Antibody Fv design against a Bacillales GIY-YIG domain-containing protein

Target, a GIY-YIG domain-containing protein from Bacillales (possibly one domain of it; residues unprefixed): MKVRETQVIYPVNGRGGLYILIEGTQEEVYKGSADRMAIETANRNGWKGAGEASIGIPTRVGVQLYTRAYWFHEKQ

Starting Fv (heavy chain H:, light chain L:, each numbered sequentially): VH: QVQLQQPGTDLVKPGASVKLSCKASGYTFTDRYIHWVKQRPGQGLEWIGNINPLDGKINQNEKFKNKATLTVDKSSSTAYMHLSSLTSEDSAVYYCAIEIMAESYWGQGTTLTVSS VL: DIVMTQSQKFMSTSVGDRVSVTCKASQNVDDSVAWYQQKPGQSPKALIYSATYRTSGVPDRFTGSGSGTDFTLTISDVQSEDLTEYFCEQDGDSTNTFGGGTKLEIK

Predicted complex (target, then binder):
Amino acid sequence: MKVRETQVIYPVNGRGGLYILIEGTQEEVYKGSADRMAIETANRNGWKGAGEASIGIPTRVGVQLYTRAYWFHEKQ
Amino acid sequence: QVQLQQPGTDLVKPGASVKLSCKASGYTFTDRYIHWVKQRPGQGLEWIGNINPLDGKINQNEKFKNKATLTVDKSSSTAYMHLSSLTSEDSAVYYCAIEIMAESYWGQGTTLTVSS
Amino acid sequence: DIVMTQSQKFMSTSVGDRVSVTCKASQNVDDSVAWYQQKPGQSPKALIYSATYRTSGVPDRFTGSGSGTDFTLTISDVQSEDLTEYFCEQDGDSTNTFGGGTKLEIK
């Protein structure tokens, strides 16, 4: 399981955030490990506290290989 | 609100079978494994297995391979656990559970009593 | 199969004390350990994920530590509501395994 992408996002309506793409096995993506890695990665990259997060639908990208996207928004 | 709804009790006779239900709401049902956990009175938690609601893939504790069968009904967002050949050892509280963003969500549990 | 062993079934403590609950894995599980609290008549509640991270809303007095095979949940400044049962769980494999549980009781 690994972080594929980490990008700072500045959406049109002005609210900043962090985009994180996790790649892992079916177990890692559906069981909860990917969520945990995304949270820890966001914290290391300056996303603070129990702010809002948007979670993508898991996507199969190969045999036994899935991705899941996470959008972490700054807390007001 | 994420919720897992389970019936509170079920009473069955030895040798029978039972199908326990877990109705999910407040999240996308096919996005998360659903886990089943057994807890006998005064005892610890015992993981039975999980199921991916999207494709029906199952991981299961070897101890339960011939006791429990896990299924889902996507149209009703409901997970099921079928327990066969019931004995007094199967009398327990049975929970369903999921994890979303490092938070665990548990049903209230079904108390199964196997009694002659 | 990975076995998680909580060697003490019961531990006595007092309000205001520091107590450590231990959990040993039968093989290396890296940091893939969670800790749960269960009060009588309630469903389990997650306290710690990935060995050391508190879940949302968990007080700072709960601290998880360890990696590999030896894991510890430490409760500093024990409160009366903390006198209940704690379970470790490994979740880094295709299967999951709970420890046998440790009940904290008033001394």
């Amino acid at each position: 399981m690994k972080v594929r992408e980490t990008q700072v996002i500045y959406p049109v309506n002005g609210r900043g955030g962090l985009y994180i793409l996790i790649e892992g096995t079916q177990e890692e993506v559906y069981k909860g490990s990917a969520d945990r890695m995304a949270i820890e990665t966001a914290n290391r990259n300056g996303w603070k506290g129990a702010g809002e997060a948007s979670i993508g639908i898991p996507t199969r990208v190969g045999v036994q290989l899935y991705t899941r996207a996470y959008w972490f928004h700054e807390k007001q | 609100q994420v919720q897992l709804q389970q019936p509170g009790t079920d009473l069955v006779k030895p040798g029978a079978s039972v199908k326990l239900s877990c109705k999910a709401s407040g999240y996308t049902f096919t996005d998360r494994y659903i886990h089943w956990v057994k807890q006998r009175p005064g005892q610890g938690l015992e993981w039975i297995g999980n199921i991916n609601p999207l494709d029906g893939k199952i991981n299961q504790n070897e101890k339960f391979k011939n006791k429990a069968t896990l299924t889902v009904d996507k149209s009703s967002s409901t997970a099921y656990m079928h327990l066969s050949s019931l004995t007094s050892e199967d009398s327990a509280v049975y929970y369903c559970a999921i994890e979303i963003m490092a938070e665990s969500y548990w049903g209230q549990g079904t108390t199964l009593t196997v009694s002659s | 199969d990975i076995v998680m062993t909580q060697s003490q079934k019961f531990m006595s403590t007092s309000v205001g004390d520091r107590v450590s609950v231990t959990c040993k894995a039968s093989q290396n599980v890296d940091d893939s350990v969670a800790w749960y609290q269960q009060k009588p008549g309630q469903s389990p509640k997650a306290l710690i994920y990935s060995a050391t991270y508190r879940t949302s809303g968990v007080p700072d007095r709960f601290t998880g530590s360890g990696s590999g095979t030896d894991f510890t949940l430490t409760i500093s400044d024990v409160q009366s509501e903390d006198l209940t049962e704690y379970f470790c769980e490994q979740d880094g494999d295709s299967t999951n395994t709970f420890g046998g549980g440790t009940k904290l009781e008033i001394k």

All structures and outcomes here are model predictions, and none has been checked by experiment.

1. Introduce H:Arg32Tyr and what you get is a predicted improvement in binding. In CDR-H1, the arginine forms a salt bridge with target Asp35 but sits near the similarly charged Arg68. Tyrosine hydrogen-bonds to both and lies against them, probably relieving that repulsion. Neighbouring H:Asp31 loses its backbone hydrogen bond with Arg68 and gains contact with Pro58. This variant becomes the working design.

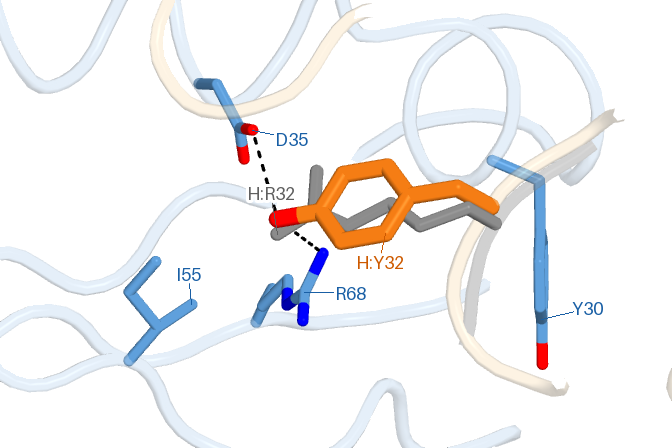
H:Arg32Tyr, with the old side chain gray, the new one orange, and target Tyr30, Asp35, Ile55 and Arg68 blue. Throughout, dashed lines are the polar contacts of just the one model drawn; the text goes by what most predictions agree on, which may be fewer bonds.

2. The L:Asp91Gln mutant is expected to bind far less avidly than the working design. This CDR-L3 aspartate makes a salt bridge with target Arg36 and a backbone hydrogen bond with Lys31. With glutamine, the Fv cannot be placed reliably on the target, which suggests that the negative charge matters.

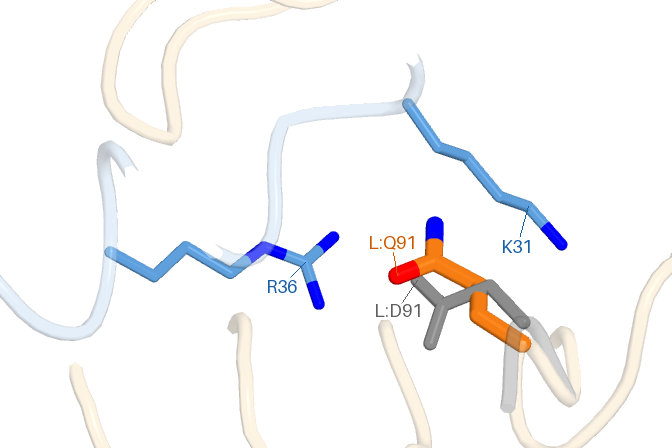
L:Asp91Gln laid onto the earlier pose, with target Lys31 and Arg36.

3. All told, the H:Asn52Leu variant binds much as before in the model. Leucine keeps this CDR-H2 position against target Tyr30 and also reaches Gln26. However, H:Tyr32 loses its packing with Asp35, and L:Asp91 its backbone hydrogen bond with Lys31. Gains and losses may cancel, and the change is not kept.

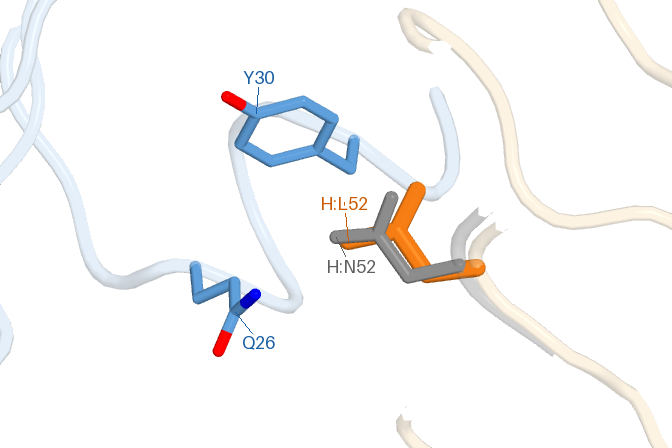
H:Asn52Leu beside target Gln26 and Tyr30.

4. Applied to this binder, L:Tyr53Leu + L:Gly92Tyr is predicted to be roughly neutral. Leucine in CDR-L2 rests against target Glu40 as tyrosine does, and L:Ser50 gains a hydrogen bond to that glutamate. Despite its new ring, position L:92 still only grazes Lys31. Neither change is kept.

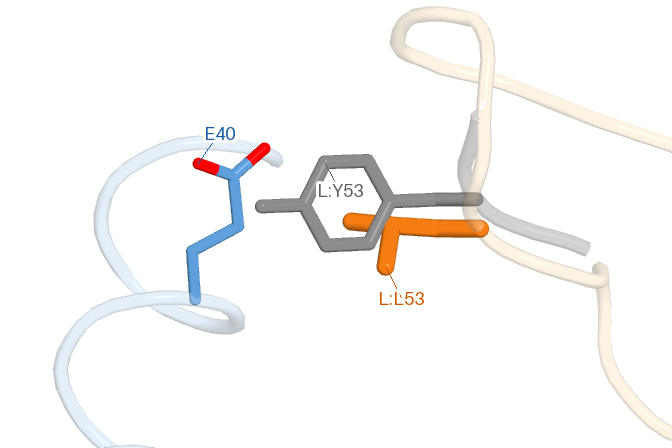
L:Tyr53Leu beside target Glu40.

5. Grafting H:Asn52His onto the working design loosens its predicted grip. Histidine still lies against target Tyr30, but H:Tyr32 loses its hydrogen bond and packing with Arg68, and H:Asp31 leaves Pro58. These indirect losses seem to outweigh a restored backbone hydrogen bond between H:Asp31 and Arg68 and a new contact between H:Lys57 and Gln26. Asparagine stays.

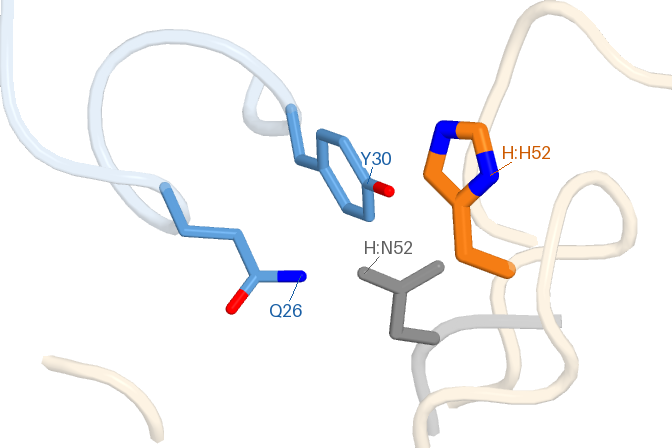
H:Asn52His with target Gln26 and Tyr30.

6. Introduce H:Asp55Ser and predicted binding declines. The CDR-H2 aspartate hydrogen-bonds to target Gln26, which the shorter serine hardly reaches. H:Asn52 picks up a hydrogen bond to Gln26, apparently an inadequate substitute, and aspartate stays.

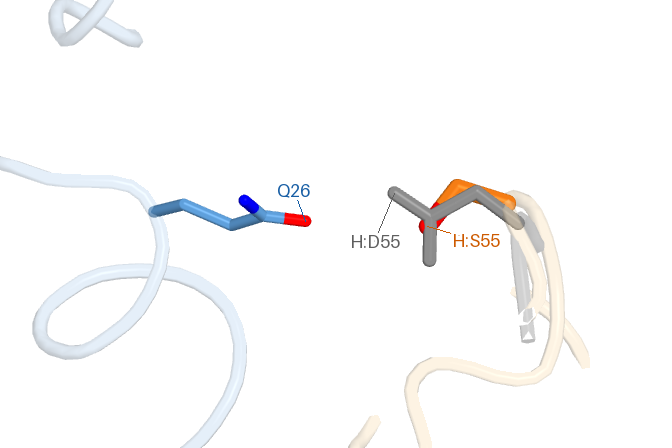
H:Asp55Ser beside target Gln26.

7. The H:Tyr32Asp + L:Tyr53Arg mutant is expected to bind much less avidly than the working design. It gives up the tyrosines that meet target Asp35, Arg68 and Glu40, and no dependable binding geometry emerges. Aspartate at H:32 may repel Asp35, but the effects of the changes cannot be separated. Both are dropped.

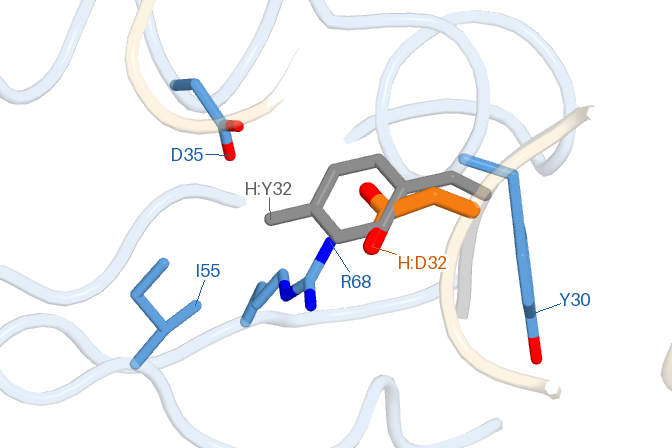
H:Tyr32Asp with target Tyr30, Asp35, Ile55 and Arg68.

8. All told, the H:Leu54His + L:Asp31Asn variant is predicted to bind more strongly. Leucine in CDR-H2 only brushes target Tyr30, whereas histidine settles against it. Position L:31, in CDR-L1, has no lasting target contact before or after. Packing between the rings is a plausible cause, though removing the light-chain charge could also contribute. Both changes enter the working design.

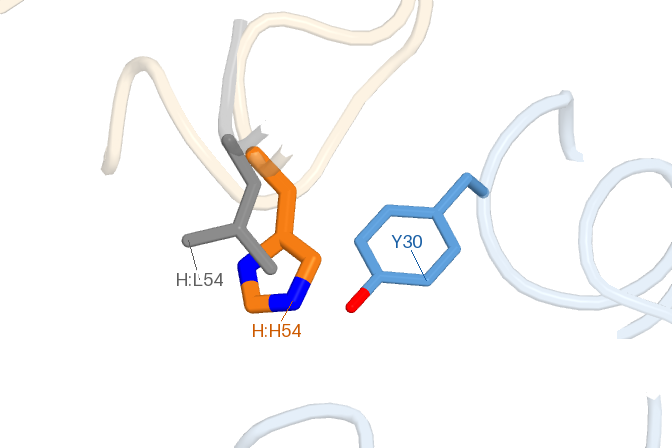
H:Leu54His beside target Tyr30.

9. Applied to this binder, H:Asp31Glu + H:Tyr32Arg is predicted to make little difference. Arginine again pairs with target Asp35 while lying near the positive Arg68. The longer glutamate keeps the Arg68 salt bridge and Pro58 contact, and adds contact with Ile57 and a backbone hydrogen bond with Arg68. Elsewhere, H:Tyr33 reaches Gln26 and L:Asp91 forms a salt bridge with Lys31. These gains may offset losing the tyrosine, but the pair is not adopted.

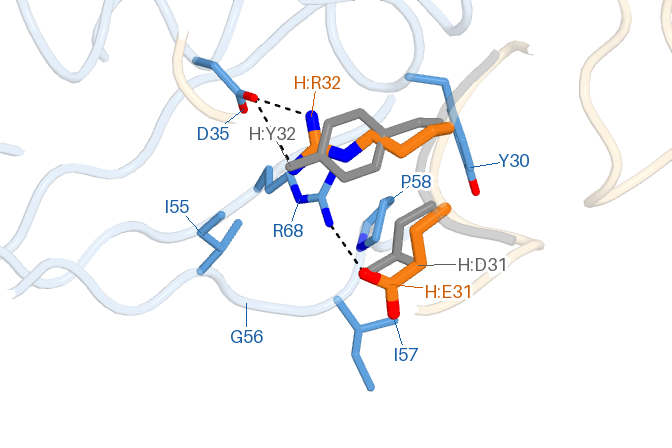
H:Asp31Glu + H:Tyr32Arg among target residues including Asp35, Ile57, Pro58 and Arg68.

10. Grafting L:Thr55Val onto the working design leaves its modelled grip essentially unchanged. Neither residue at this CDR-L2 position contacts the target consistently, so exchanging a hydroxyl for a methyl probably matters little to the interface. Threonine stays.

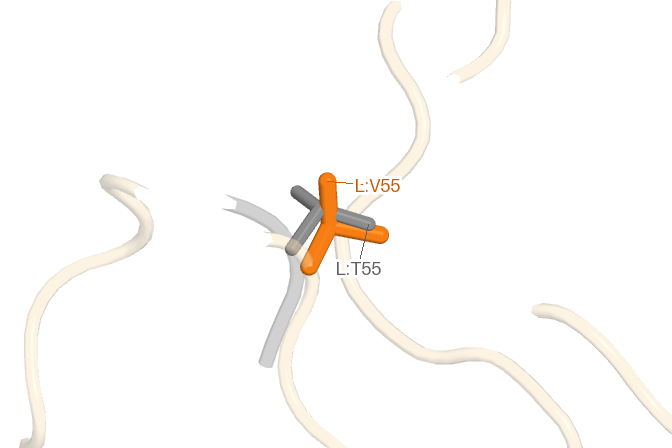
L:Thr55Val, with no target residue close enough to draw.

11. Introduce H:Asn52Leu + L:Asp93Ser and the result is a decline in predicted binding. Leucine again touches target Gln26 as well as Tyr30. Serine in CDR-L3 preserves the backbone hydrogen bond with Lys31, and L:Ser94 adds its own. These contacts do not explain the decline. Leucine alone is neutral in trial 3, but that design lacks nearby H:His54, so serine cannot be singled out. Both changes are dropped.

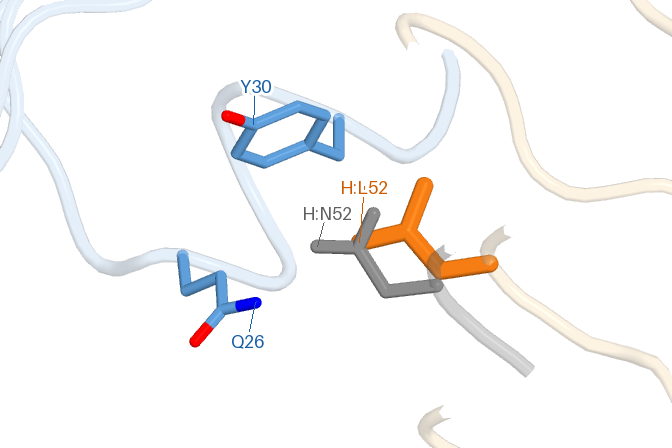
H:Asn52Leu with target Gln26 and Tyr30.

12. The H:Lys57Asp mutant is expected to bind about as well as the working design. Reversing this CDR-H2 charge replaces a salt bridge to target Glu27 with a like-charge approach, and H:Tyr33 loses its hydrogen bond to Glu27. Aspartate does gain contact with Gln26, but that hardly explains the tolerance. The salt bridge may simply contribute little. Lysine stays.

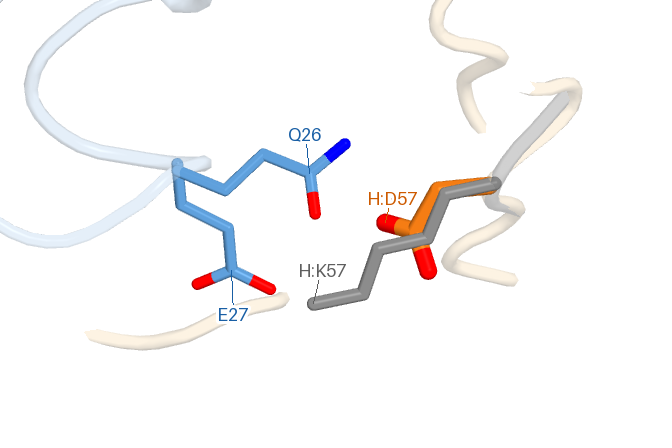
H:Lys57Asp beside target Gln26 and Glu27.

13. All told, the H:Glu103Arg + L:Asp93Ser variant shows no real shift in computed binding. Position H:103, in CDR-H3, makes no persistent target contact with either charge. At L:93, the hydrogen bond with target Lys31 involves the backbone, which is probably why it survives the substitution. Neither change is kept.

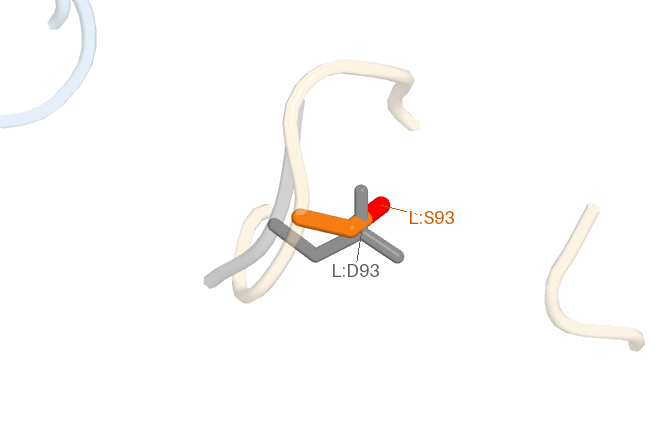
L:Asp93Ser, shown without target residues.

14. Applied to this binder, H:His54Leu + L:Asn31Ser is predicted to be highly detrimental. Returning to leucine leaves only a glancing contact with target Tyr30, while L:31 still has no stable partner on the target. This agrees with a role for the histidine ring, but the contacts do not account for so large a drop, and again both positions change together. The working design stands.

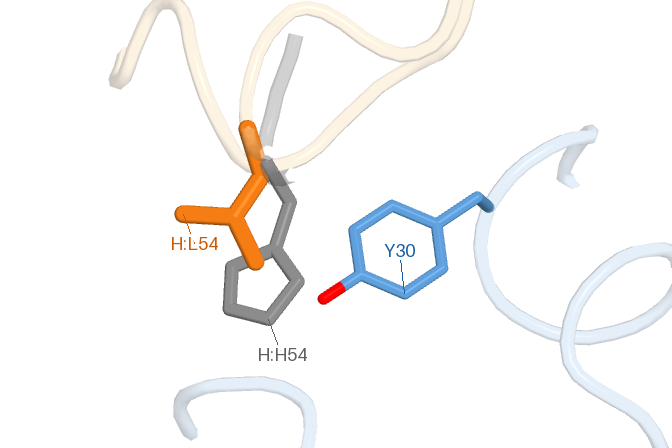
H:His54Leu beside target Tyr30.

15. Grafting H:Asn59His + L:Tyr53Lys onto the working design leaves its predicted grip about the same. Histidine in CDR-H2 presses against target Glu27, which asparagine only skims, but H:Tyr33 loses its hydrogen bond and packing there, perhaps an even trade. Lysine lies against Glu40 as tyrosine does, without forming a salt bridge. Neither change is kept.

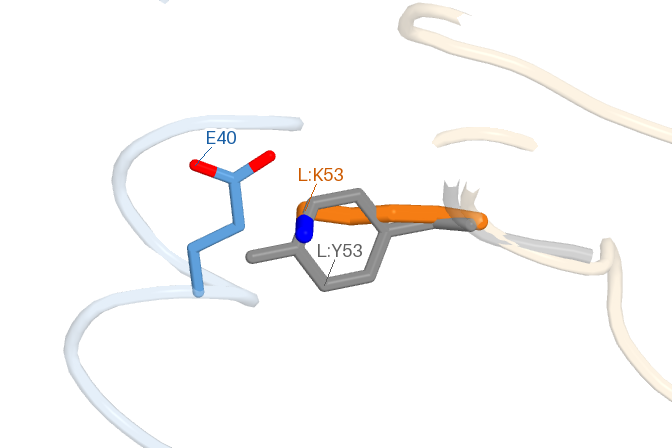
L:Tyr53Lys beside target Glu40.

16. Introduce H:Tyr33Leu + L:Tyr49Arg and what you get is a steep decline in predicted binding. H:Tyr33 in CDR-H1 nestles against target Glu27, Tyr30 and Lys31, hydrogen-bonding to Glu27 and, backbone to backbone, to Tyr30. Framework residue L:Tyr49 rests against Arg36. The variant's placement on the target is uncertain. Leucine lacks the ring and hydroxyl, and arginine could repel Arg36, so either change or both may be responsible. Both are dropped.

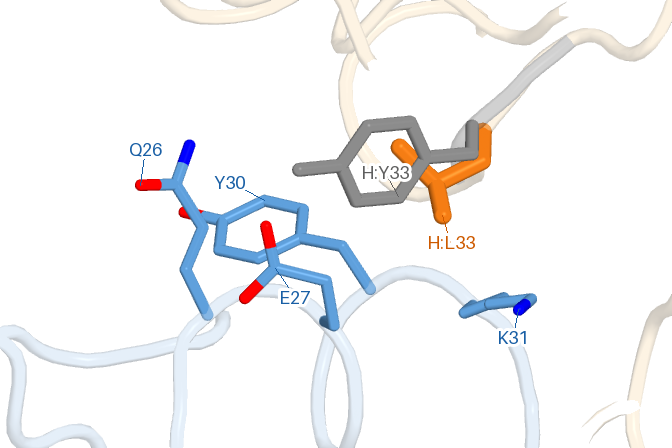
H:Tyr33Leu laid onto the earlier pose, with target Gln26, Glu27, Tyr30 and Lys31.

The best design overall carries H:Arg32Tyr + H:Leu54His + L:Asp31Asn, from trials 1 and 8. It is predicted to bind better than the starting Fv, with a confidently modelled interface.

Final Fv: VH: QVQLQQPGTDLVKPGASVKLSCKASGYTFTDYYIHWVKQRPGQGLEWIGNINPHDGKINQNEKFKNKATLTVDKSSSTAYMHLSSLTSEDSAVYYCAIEIMAESYWGQGTTLTVSS VL: DIVMTQSQKFMSTSVGDRVSVTCKASQNVDNSVAWYQQKPGQSPKALIYSATYRTSGVPDRFTGSGSGTDFTLTISDVQSEDLTEYFCEQDGDSTNTFGGGTKLEIK

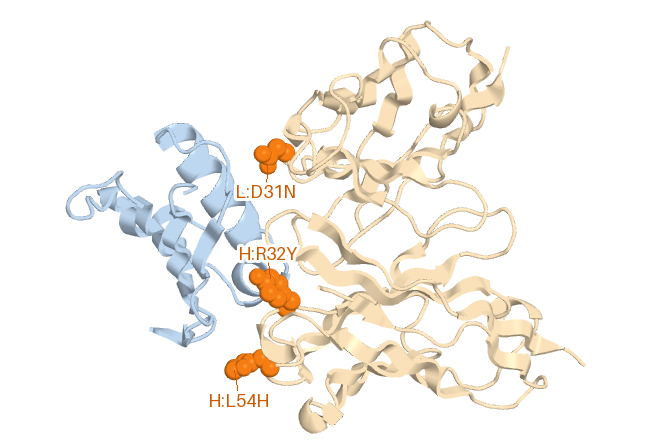
The final complex, with the target pale blue, the binder pale orange and side chains that differ from the start as orange spheres.

Against this target, the predictions favor polar rings and well-placed acids along a charged, largely helical surface. Tyrosine at H:32 suits the opposite charges of target Asp35 and Arg68, although arginine does about as well when paired with H:Glu31. Aspartate is favored at L:91, facing Arg36, and at H:55, facing Gln26. Near Tyr30, the predictions favor keeping H:Asn52 and placing histidine at H:54, a benefit seen only together with L:Asn31. They also favor retaining H:Tyr33 and L:Tyr49, which are tested only as a pair.

Other central contacts are never varied. H:Met101 lies against target Asp35 and the hydrophobic patch of Ile39, Ile55, Tyr70 and Phe72, H:Glu99 pairs with Arg36, and H:His35 and L:Asn96 meet Lys31.

Positions H:57, H:59, H:103, L:53, L:55 and L:92 tolerate the changes tried, without predicted gain. The predictions argue against neutralizing L:Asp91, shortening H:Asp55 to serine or putting histidine at H:52. Less directly, they argue against an acid at H:32 near target Asp35, or a base at L:49 near target Arg36.